Side-chain swaps in a minibinder against arginine--tRNA ligase

The target is arginine--tRNA ligase from Thermoprotei.

Target sequence: MRGRSVLRRAREAGLEPRLDCLHRLGGEEKPLVLMTGRFPDVVAKAADELRPDLVASYLNFLAQEFNKYYDSVRIILEDEELACARLAVVKAVATVLRNGLGLLGIVPPEKM

Starting binder: SEALERLRELFAGATGDEILDRAEELLAEGADLARVSTAESVEILARFVRDGFADLSPERRAERAARLFPGYEEVYEIHRALFQ

Computed backbone of the complex, before any changes:
Amino acid sequence: MRGRSVLRRAREAGLEPRLDCLHRLGGEEKPLVLMTGRFPDVVAKAADELRPDLVASYLNFLAQEFNKYYDSVRIILEDEELACARLAVVKAVATVLRNGLGLLGIVPPEKM
Amino acid sequence: SEALERLRELFAGATGDEILDRAEELLAEGADLARVSTAESVEILARFVRDGFADLSPERRAERAARLFPGYEEVYEIHRALFQ
Repeated sequence: MRGRSVLRRAREAGLEPRLDCLHRLGGEEKPLVLMTGRFPDVVAKAADELRPDLVASYLNFLAQEFNKYYDSVRIILEDEELACARLAVVKAVATVLRNGLGLLGIVPPEKM
Repeated sequence: SEALERLRELFAGATGDEILDRAEELLAEGADLARVSTAESVEILARFVRDGFADLSPERRAERAARLFPGYEEVYEIHRALFQ
């Protein structure tokens, strides 16, 4: 598996996710960030209804929103503050995907 | 389901960078995650019901999620910064 992720390519360029640049985020990021913020409510609904498929559907929608974002902006760019803020959003997507997969039982059984 | 198994194969053991690589591969394939469901998932979700997570207000869920899910505190911080 060759590393083609934007997070890896950014690190090779000397950039990393940073939370001290978040003021640079704007309208381009809002749909994706809003989607990542819905994760706790999706979990609550899936739990209340005992429907893990709701989490799976959410992860698919999140991936679609990420794909739209990824295709619509530049993430690795010369404006370092904007780049590092956008990388923080990308890392947030990765975080939600990982935690959502954990709820779908994709983690080792001992974690249950 | 086949979608869940495929997702398991793509994300197994990954770090954040590797998860994003796998997510990019998943997006390129157009995988349908909506059909994913397992007994393990039901058991995990049942734990949240027993712990009262679903009974919390949306704001309290977000605060609790920031403590329960590794890394989610940063997601919450980004959300607050953009939507404050």

All complexes here were modeled, and the binding outcomes drawn from them are predictions, not measurements.

1. E74L left predicted affinity about level with the parent (the best design so far, here the starting binder). E74, on binder helix 5, had touched target L19 and formed a salt bridge with target K91. Leucine instead packed against target A88, K91 and A92, so nonpolar contact may have made up for the lost charge pair.

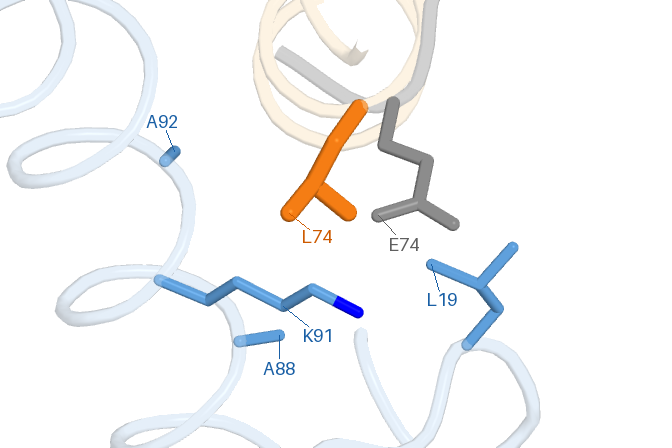
E74L beside target L19, A88, K91 and A92, with the old side chain gray, the new one orange and target residues blue. The close-ups each come from a single predicted structure, whose polar contacts are dashed; the text follows the consensus of the predictions, so the two can differ.

2. Y72V scored about the same as the parent. This helix 5 tyrosine had hydrogen-bonded to the backbone of target T36 and lain against F39, P40 and V96. Valine reached only F39, and the contacts did not explain why that loss cost so little.

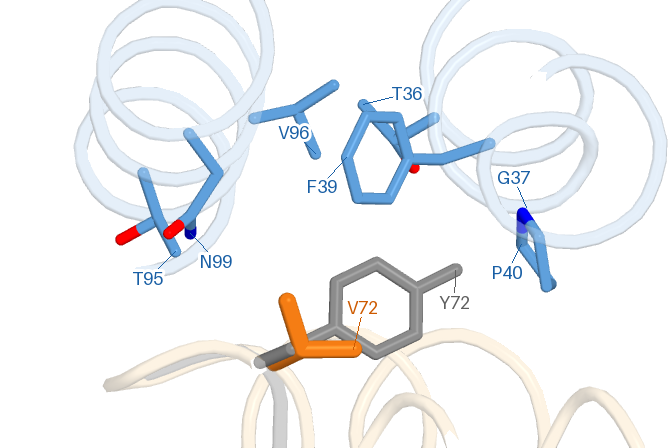
Y72V with target T36, F39, P40 and V96.

3. With L4Q, predicted affinity held steady. In helix 1, leucine's packing against target L104 and I106 gave way to a hydrogen bond from glutamine to the L104 backbone, apparently an even trade.

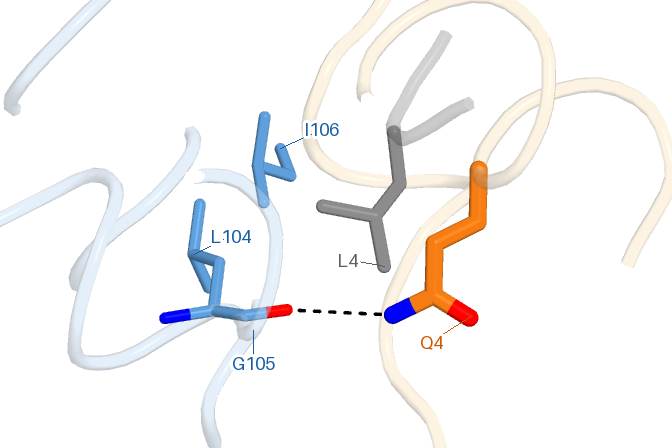
L4Q next to target L104, G105 and I106.

4. R8M+I19Q+A23M also scored level with the parent. In helix 1, methionine lost R8's hydrogen bond to the target G105 backbone and its contact with I106. In helix 2, Q19 only grazed target R98, where isoleucine had packed, and M23 found no stable partner. These contacts seemed dispensable, at least in this combination.

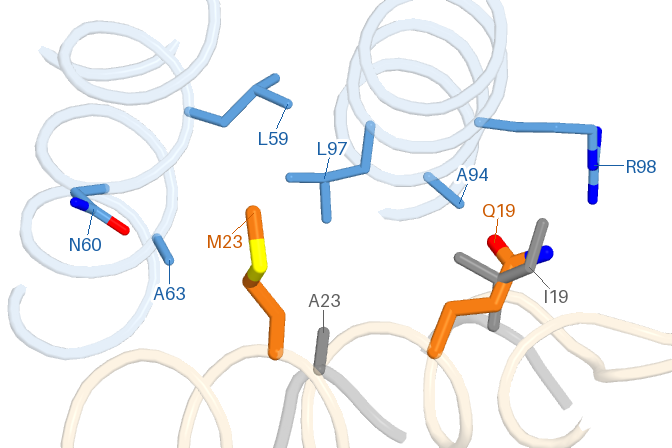
I19Q+A23M near target A94, L97 and R98.

5. R8I made no real difference to predicted affinity. Isoleucine still rested on target I106 but could not make the side-chain hydrogen bond to G105. Together with step 4, this suggested that the bond contributed little.

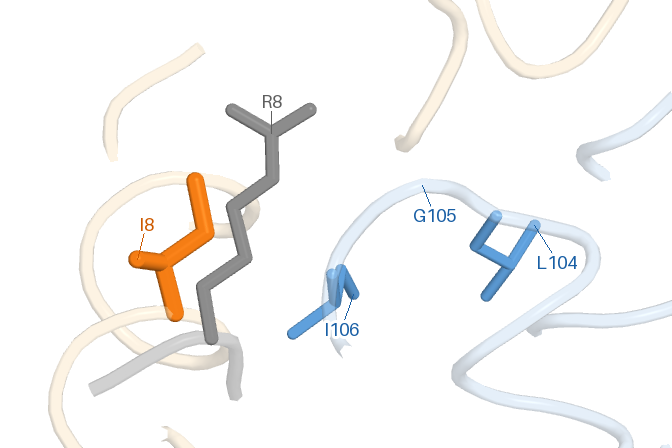
R8I alongside target L104, G105 and I106.

6. Predicted affinity fell sharply with V36W+F69L+L82A. Binder loop residue V36 had packed against target A56 and L104, whereas tryptophan just brushed A56. In another loop, F69 had covered target F39, V43, N99 and L103, and leucine kept only F39. On helix 5, A82 retained target V33 but lost L25, E29 and K30. The binder also shifted. Thinner hydrophobic packing was a plausible cause, though no single swap could be blamed.

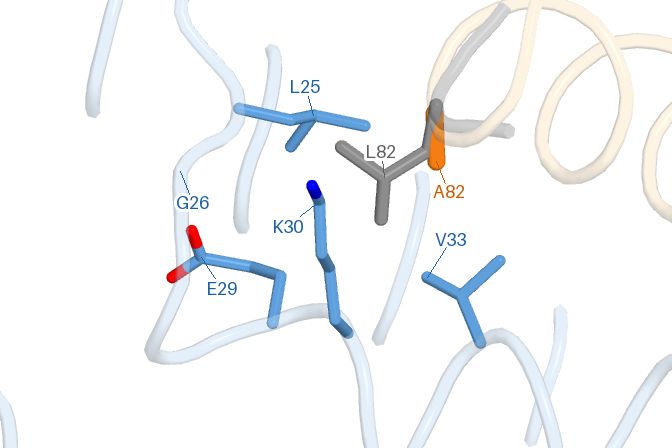
L82A facing target L25, E29, K30 and V33.

7. L45Y+L82S+F83W scored below the parent. On helix 3, residue 45 moved from target A46, A47 and P52 to V43 and L103. At the end of helix 5, the small, polar S82 hardly reached target L25 and V33, and W83 lost phenylalanine's hold on K30, V33 and L34. The binder settled differently, and any of these swaps could have contributed.

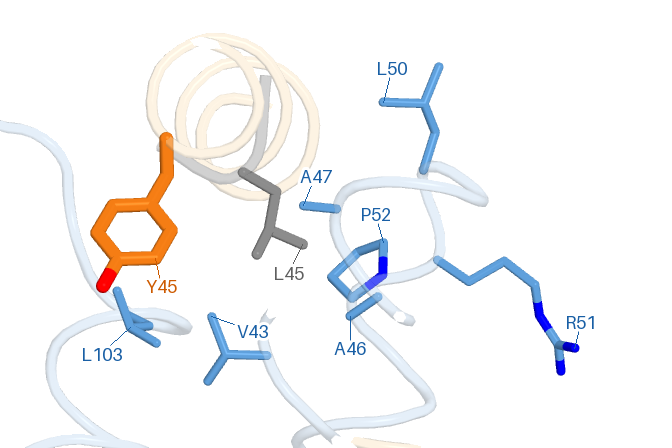
L45Y among target V43, A46, A47, P52 and L103.

8. E77K neither raised nor lowered predicted affinity appreciably. Both side chains leaned on target L19 from helix 5. A leucine can pack against the carbon chain of either, which probably made the charge reversal harmless.

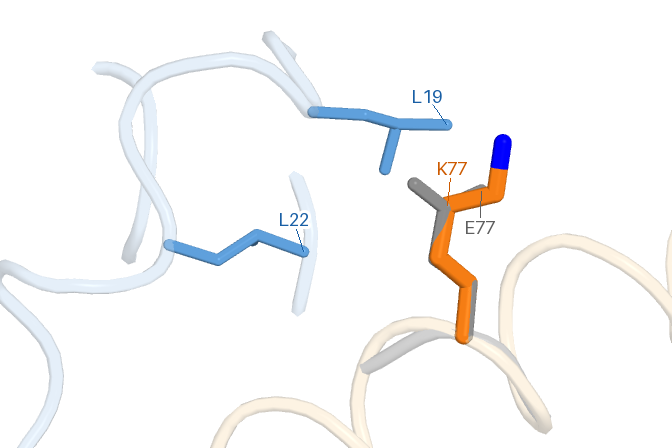
E77K near target L19 and L22.

9. R61Y scored far below the parent. R61, on helix 4, had formed a salt bridge with target D41 while packing against A44. Tyrosine kept the A44 contact but had no positive charge to offer D41, making the missing bridge the likely cause.

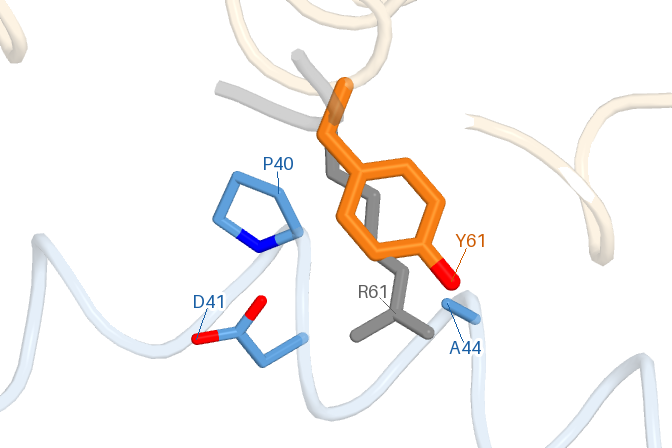
R61Y opposite target P40, D41 and A44.

10. For E43M+V49M+R61F, predicted affinity dropped steeply. The complex could not be modeled with confidence, so no new contacts could be read. In the parent's helix 3, E43 had no regular partner and V49 touched target A47. Removing R61's charge fitted step 9, but the methionines might also have mattered.

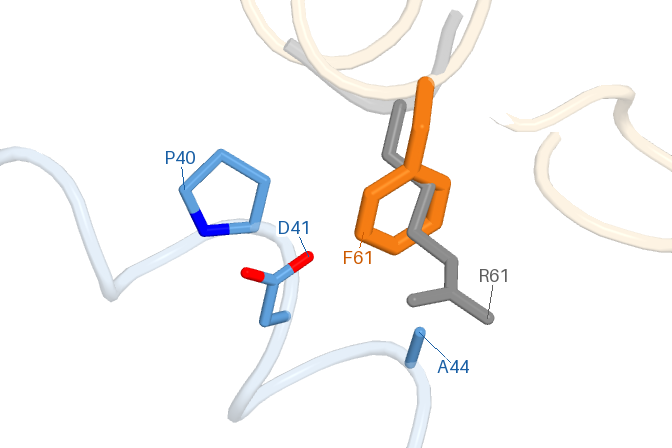
R61F with target P40, D41 and A44.

11. E43Q scored on a par with the parent. Neither glutamate nor glutamine made lasting contact with the target, so this charge appeared unimportant.

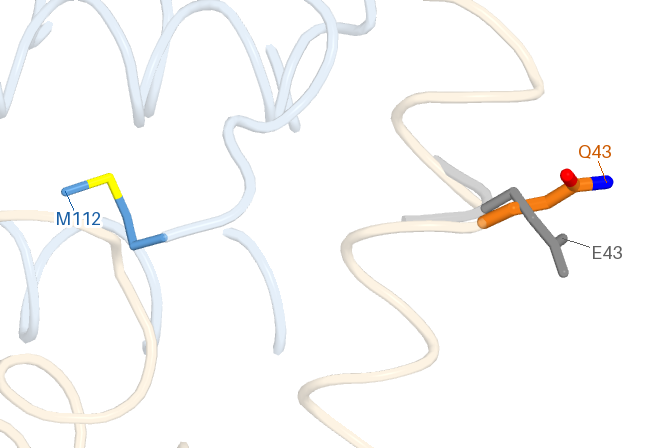
E43Q in the vicinity of target M112.

12. R61W brought a large fall in predicted affinity. Tryptophan packed against target P40 as well as A44, but the salt bridge to D41 was gone. Every aromatic tried here had now fared badly, suggesting that extra nonpolar surface could not replace the charge pair.

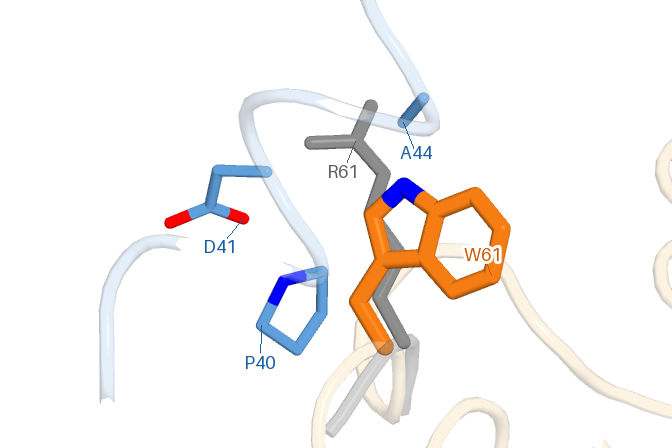
R61W beside target P40, D41 and A44.

13. R8I+E40G+F69Y scored well below the parent. I8 had no stable contact, and G40 lost glutamate's faint touch on target G105. Y69 kept target F39, N99 and L103 but lost V43, and the binder moved. Since R8I alone had been neutral, suspicion fell on the other swaps: glycine can destabilize helix 3, and a hydroxyl might sit poorly in the largely nonpolar site around residue 69.

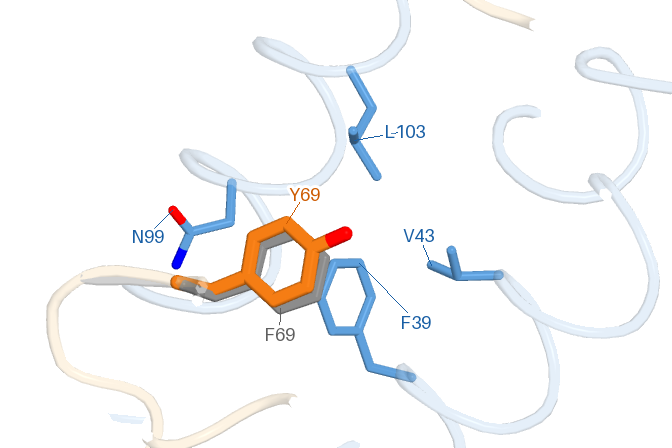
F69Y against target F39, V43, N99 and L103.

14. Predicted affinity stayed about the same with L7F+A54W+I78L. In helix 1, F7 kept target I106 but not L101. Loop residue W54 touched target A44 and D48, just as alanine had. On helix 5, L78 held target L22, V33 and V89 while losing L19 and A88. A new hydrogen bond from binder S37 to the target D53 backbone may have offset those losses.

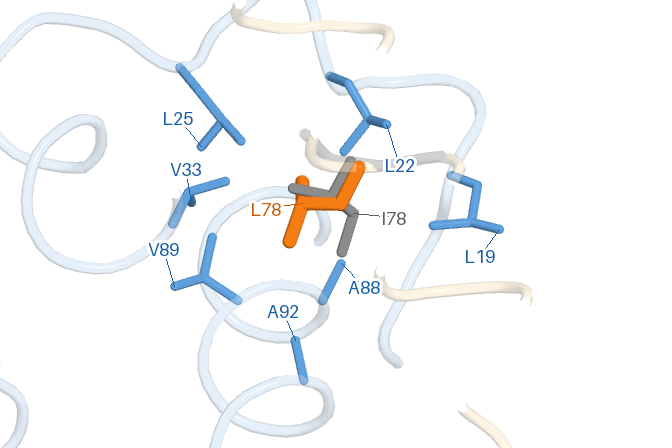
I78L among target L19, L22, V33, A88 and V89.

15. A31I raised predicted affinity and became the new parent. Alanine, in the loop after helix 2, had only skimmed target N60, and isoleucine made no consistent contact, so direct packing did not explain the gain. Elsewhere, binder F11, I19 and L20 picked up target V107, L97 and V93, respectively. The effect may have been indirect, although those contacts had also appeared in neutral steps.

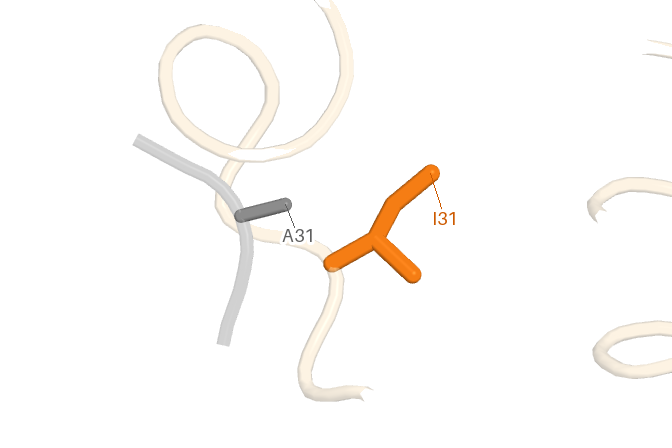
A31I, with no target residue close enough to be drawn.

16. L45Y, this time without other new swaps, scored far below the A31I parent. Tyrosine retained leucine's contacts with target A46, A47 and P52 and added V55 and L103. The longer contact list did not account for the fall, but a bulky ring with a polar tip may have fitted this nonpolar spot badly, here and in step 7.

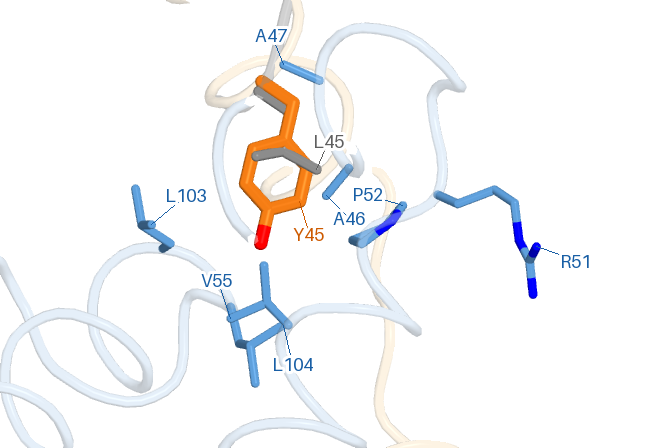
L45Y with target A46, A47, P52, V55 and L103.

17. Predicted affinity rose with S37V+A46R+F48Y, and all three were carried forward alongside A31I. Loop residue S37 had scarcely met target P52, whereas valine packed against P52 and D53. On helix 3, R46 stayed at the fringe of target L50, as alanine had, and Y48 kept L103 but lost V43. Binder D32 also gained a hydrogen bond to target N60. Valine's packing was a plausible contributor, but the swaps were never separated.

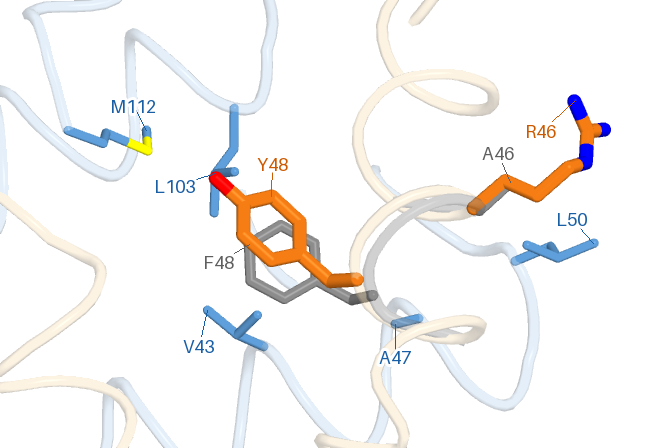
F48Y+A46R near target V43, A47, L50 and L103.

18. V75M scored far below this new parent. From helix 5, valine had nestled among target T36, A92, T95 and V96. Methionine kept only T36 and A92, and binder E77 and I78 both lost target L19. The longer side chain probably did not fit a site suited to compact valine and disturbed that part of the helix.

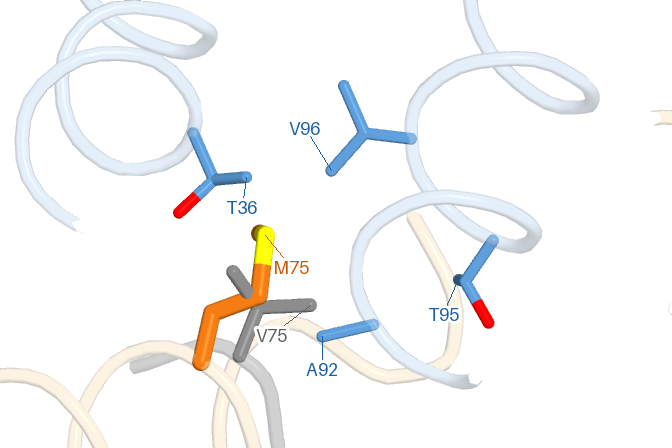
V75M among target T36, A92, T95 and V96.

19. L4Y lowered predicted affinity. Tyrosine kept leucine's contact with target I106 and added packing and a backbone hydrogen bond at G105. However, binder I19 lost target A94, binder D21 lost its hydrogen bond to the target S5 backbone, and binder L82 lost target G26. Since glutamine had been tolerated in step 3, the ring's bulk may have nudged other contacts out of place.

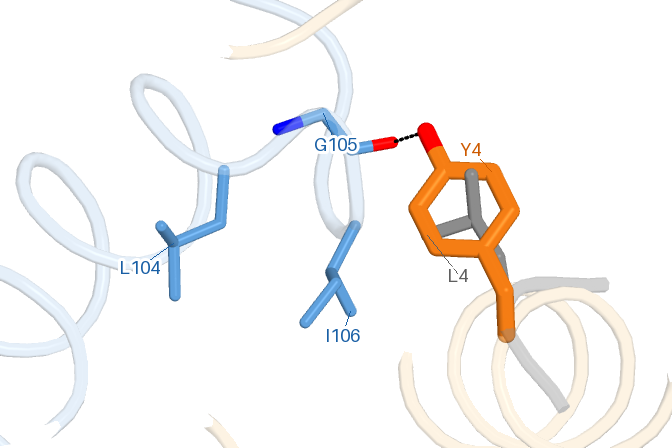
L4Y next to target L104, G105 and I106.

The best design was the one from step 17, carrying A31I+S37V+A46R+F48Y. It scored far above the starting binder, and its interface was modeled with confidence.

Final binder: SEALERLRELFAGATGDEILDRAEELLAEGIDLARVVTAESVEILRRYVRDGFADLSPERRAERAARLFPGYEEVYEIHRALFQ

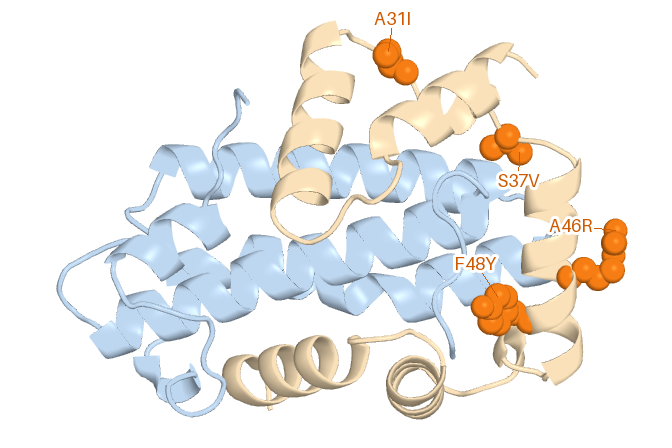
The final complex, with the target pale blue, the binder pale orange and the side chains that differ from the start as orange spheres.

Against this target, the predictions favored closely fitted nonpolar side chains plus a positive charge facing target D41. The clearest preferences, each backed by a single swap, were arginine at binder position 61 for that salt bridge, leucine at 45 against target A46, A47 and P52, and compact valine at 75 between target T36, A92, T95 and V96. Isoleucine at 31 helped for unclear reasons, while V37, R46 and Y48 were favored only as a set.

Binder F69, over target F39, V43 and L103, and binder L82 and F83, around target K30 and V33, also looked worth keeping as large hydrophobic residues, though they were only changed in combinations. Binder positions 8, 43, 72, 74 and 77 each tolerated a substitution, and not every polar contact mattered: the salt bridge to target K91 could be traded for packing.

The predictions argued against aromatics at binder position 61, tyrosine at 45 or 4, and methionine at 75. At these sites, fit and charge appeared to count for more than size, and touching more target residues was no guarantee of higher predicted affinity.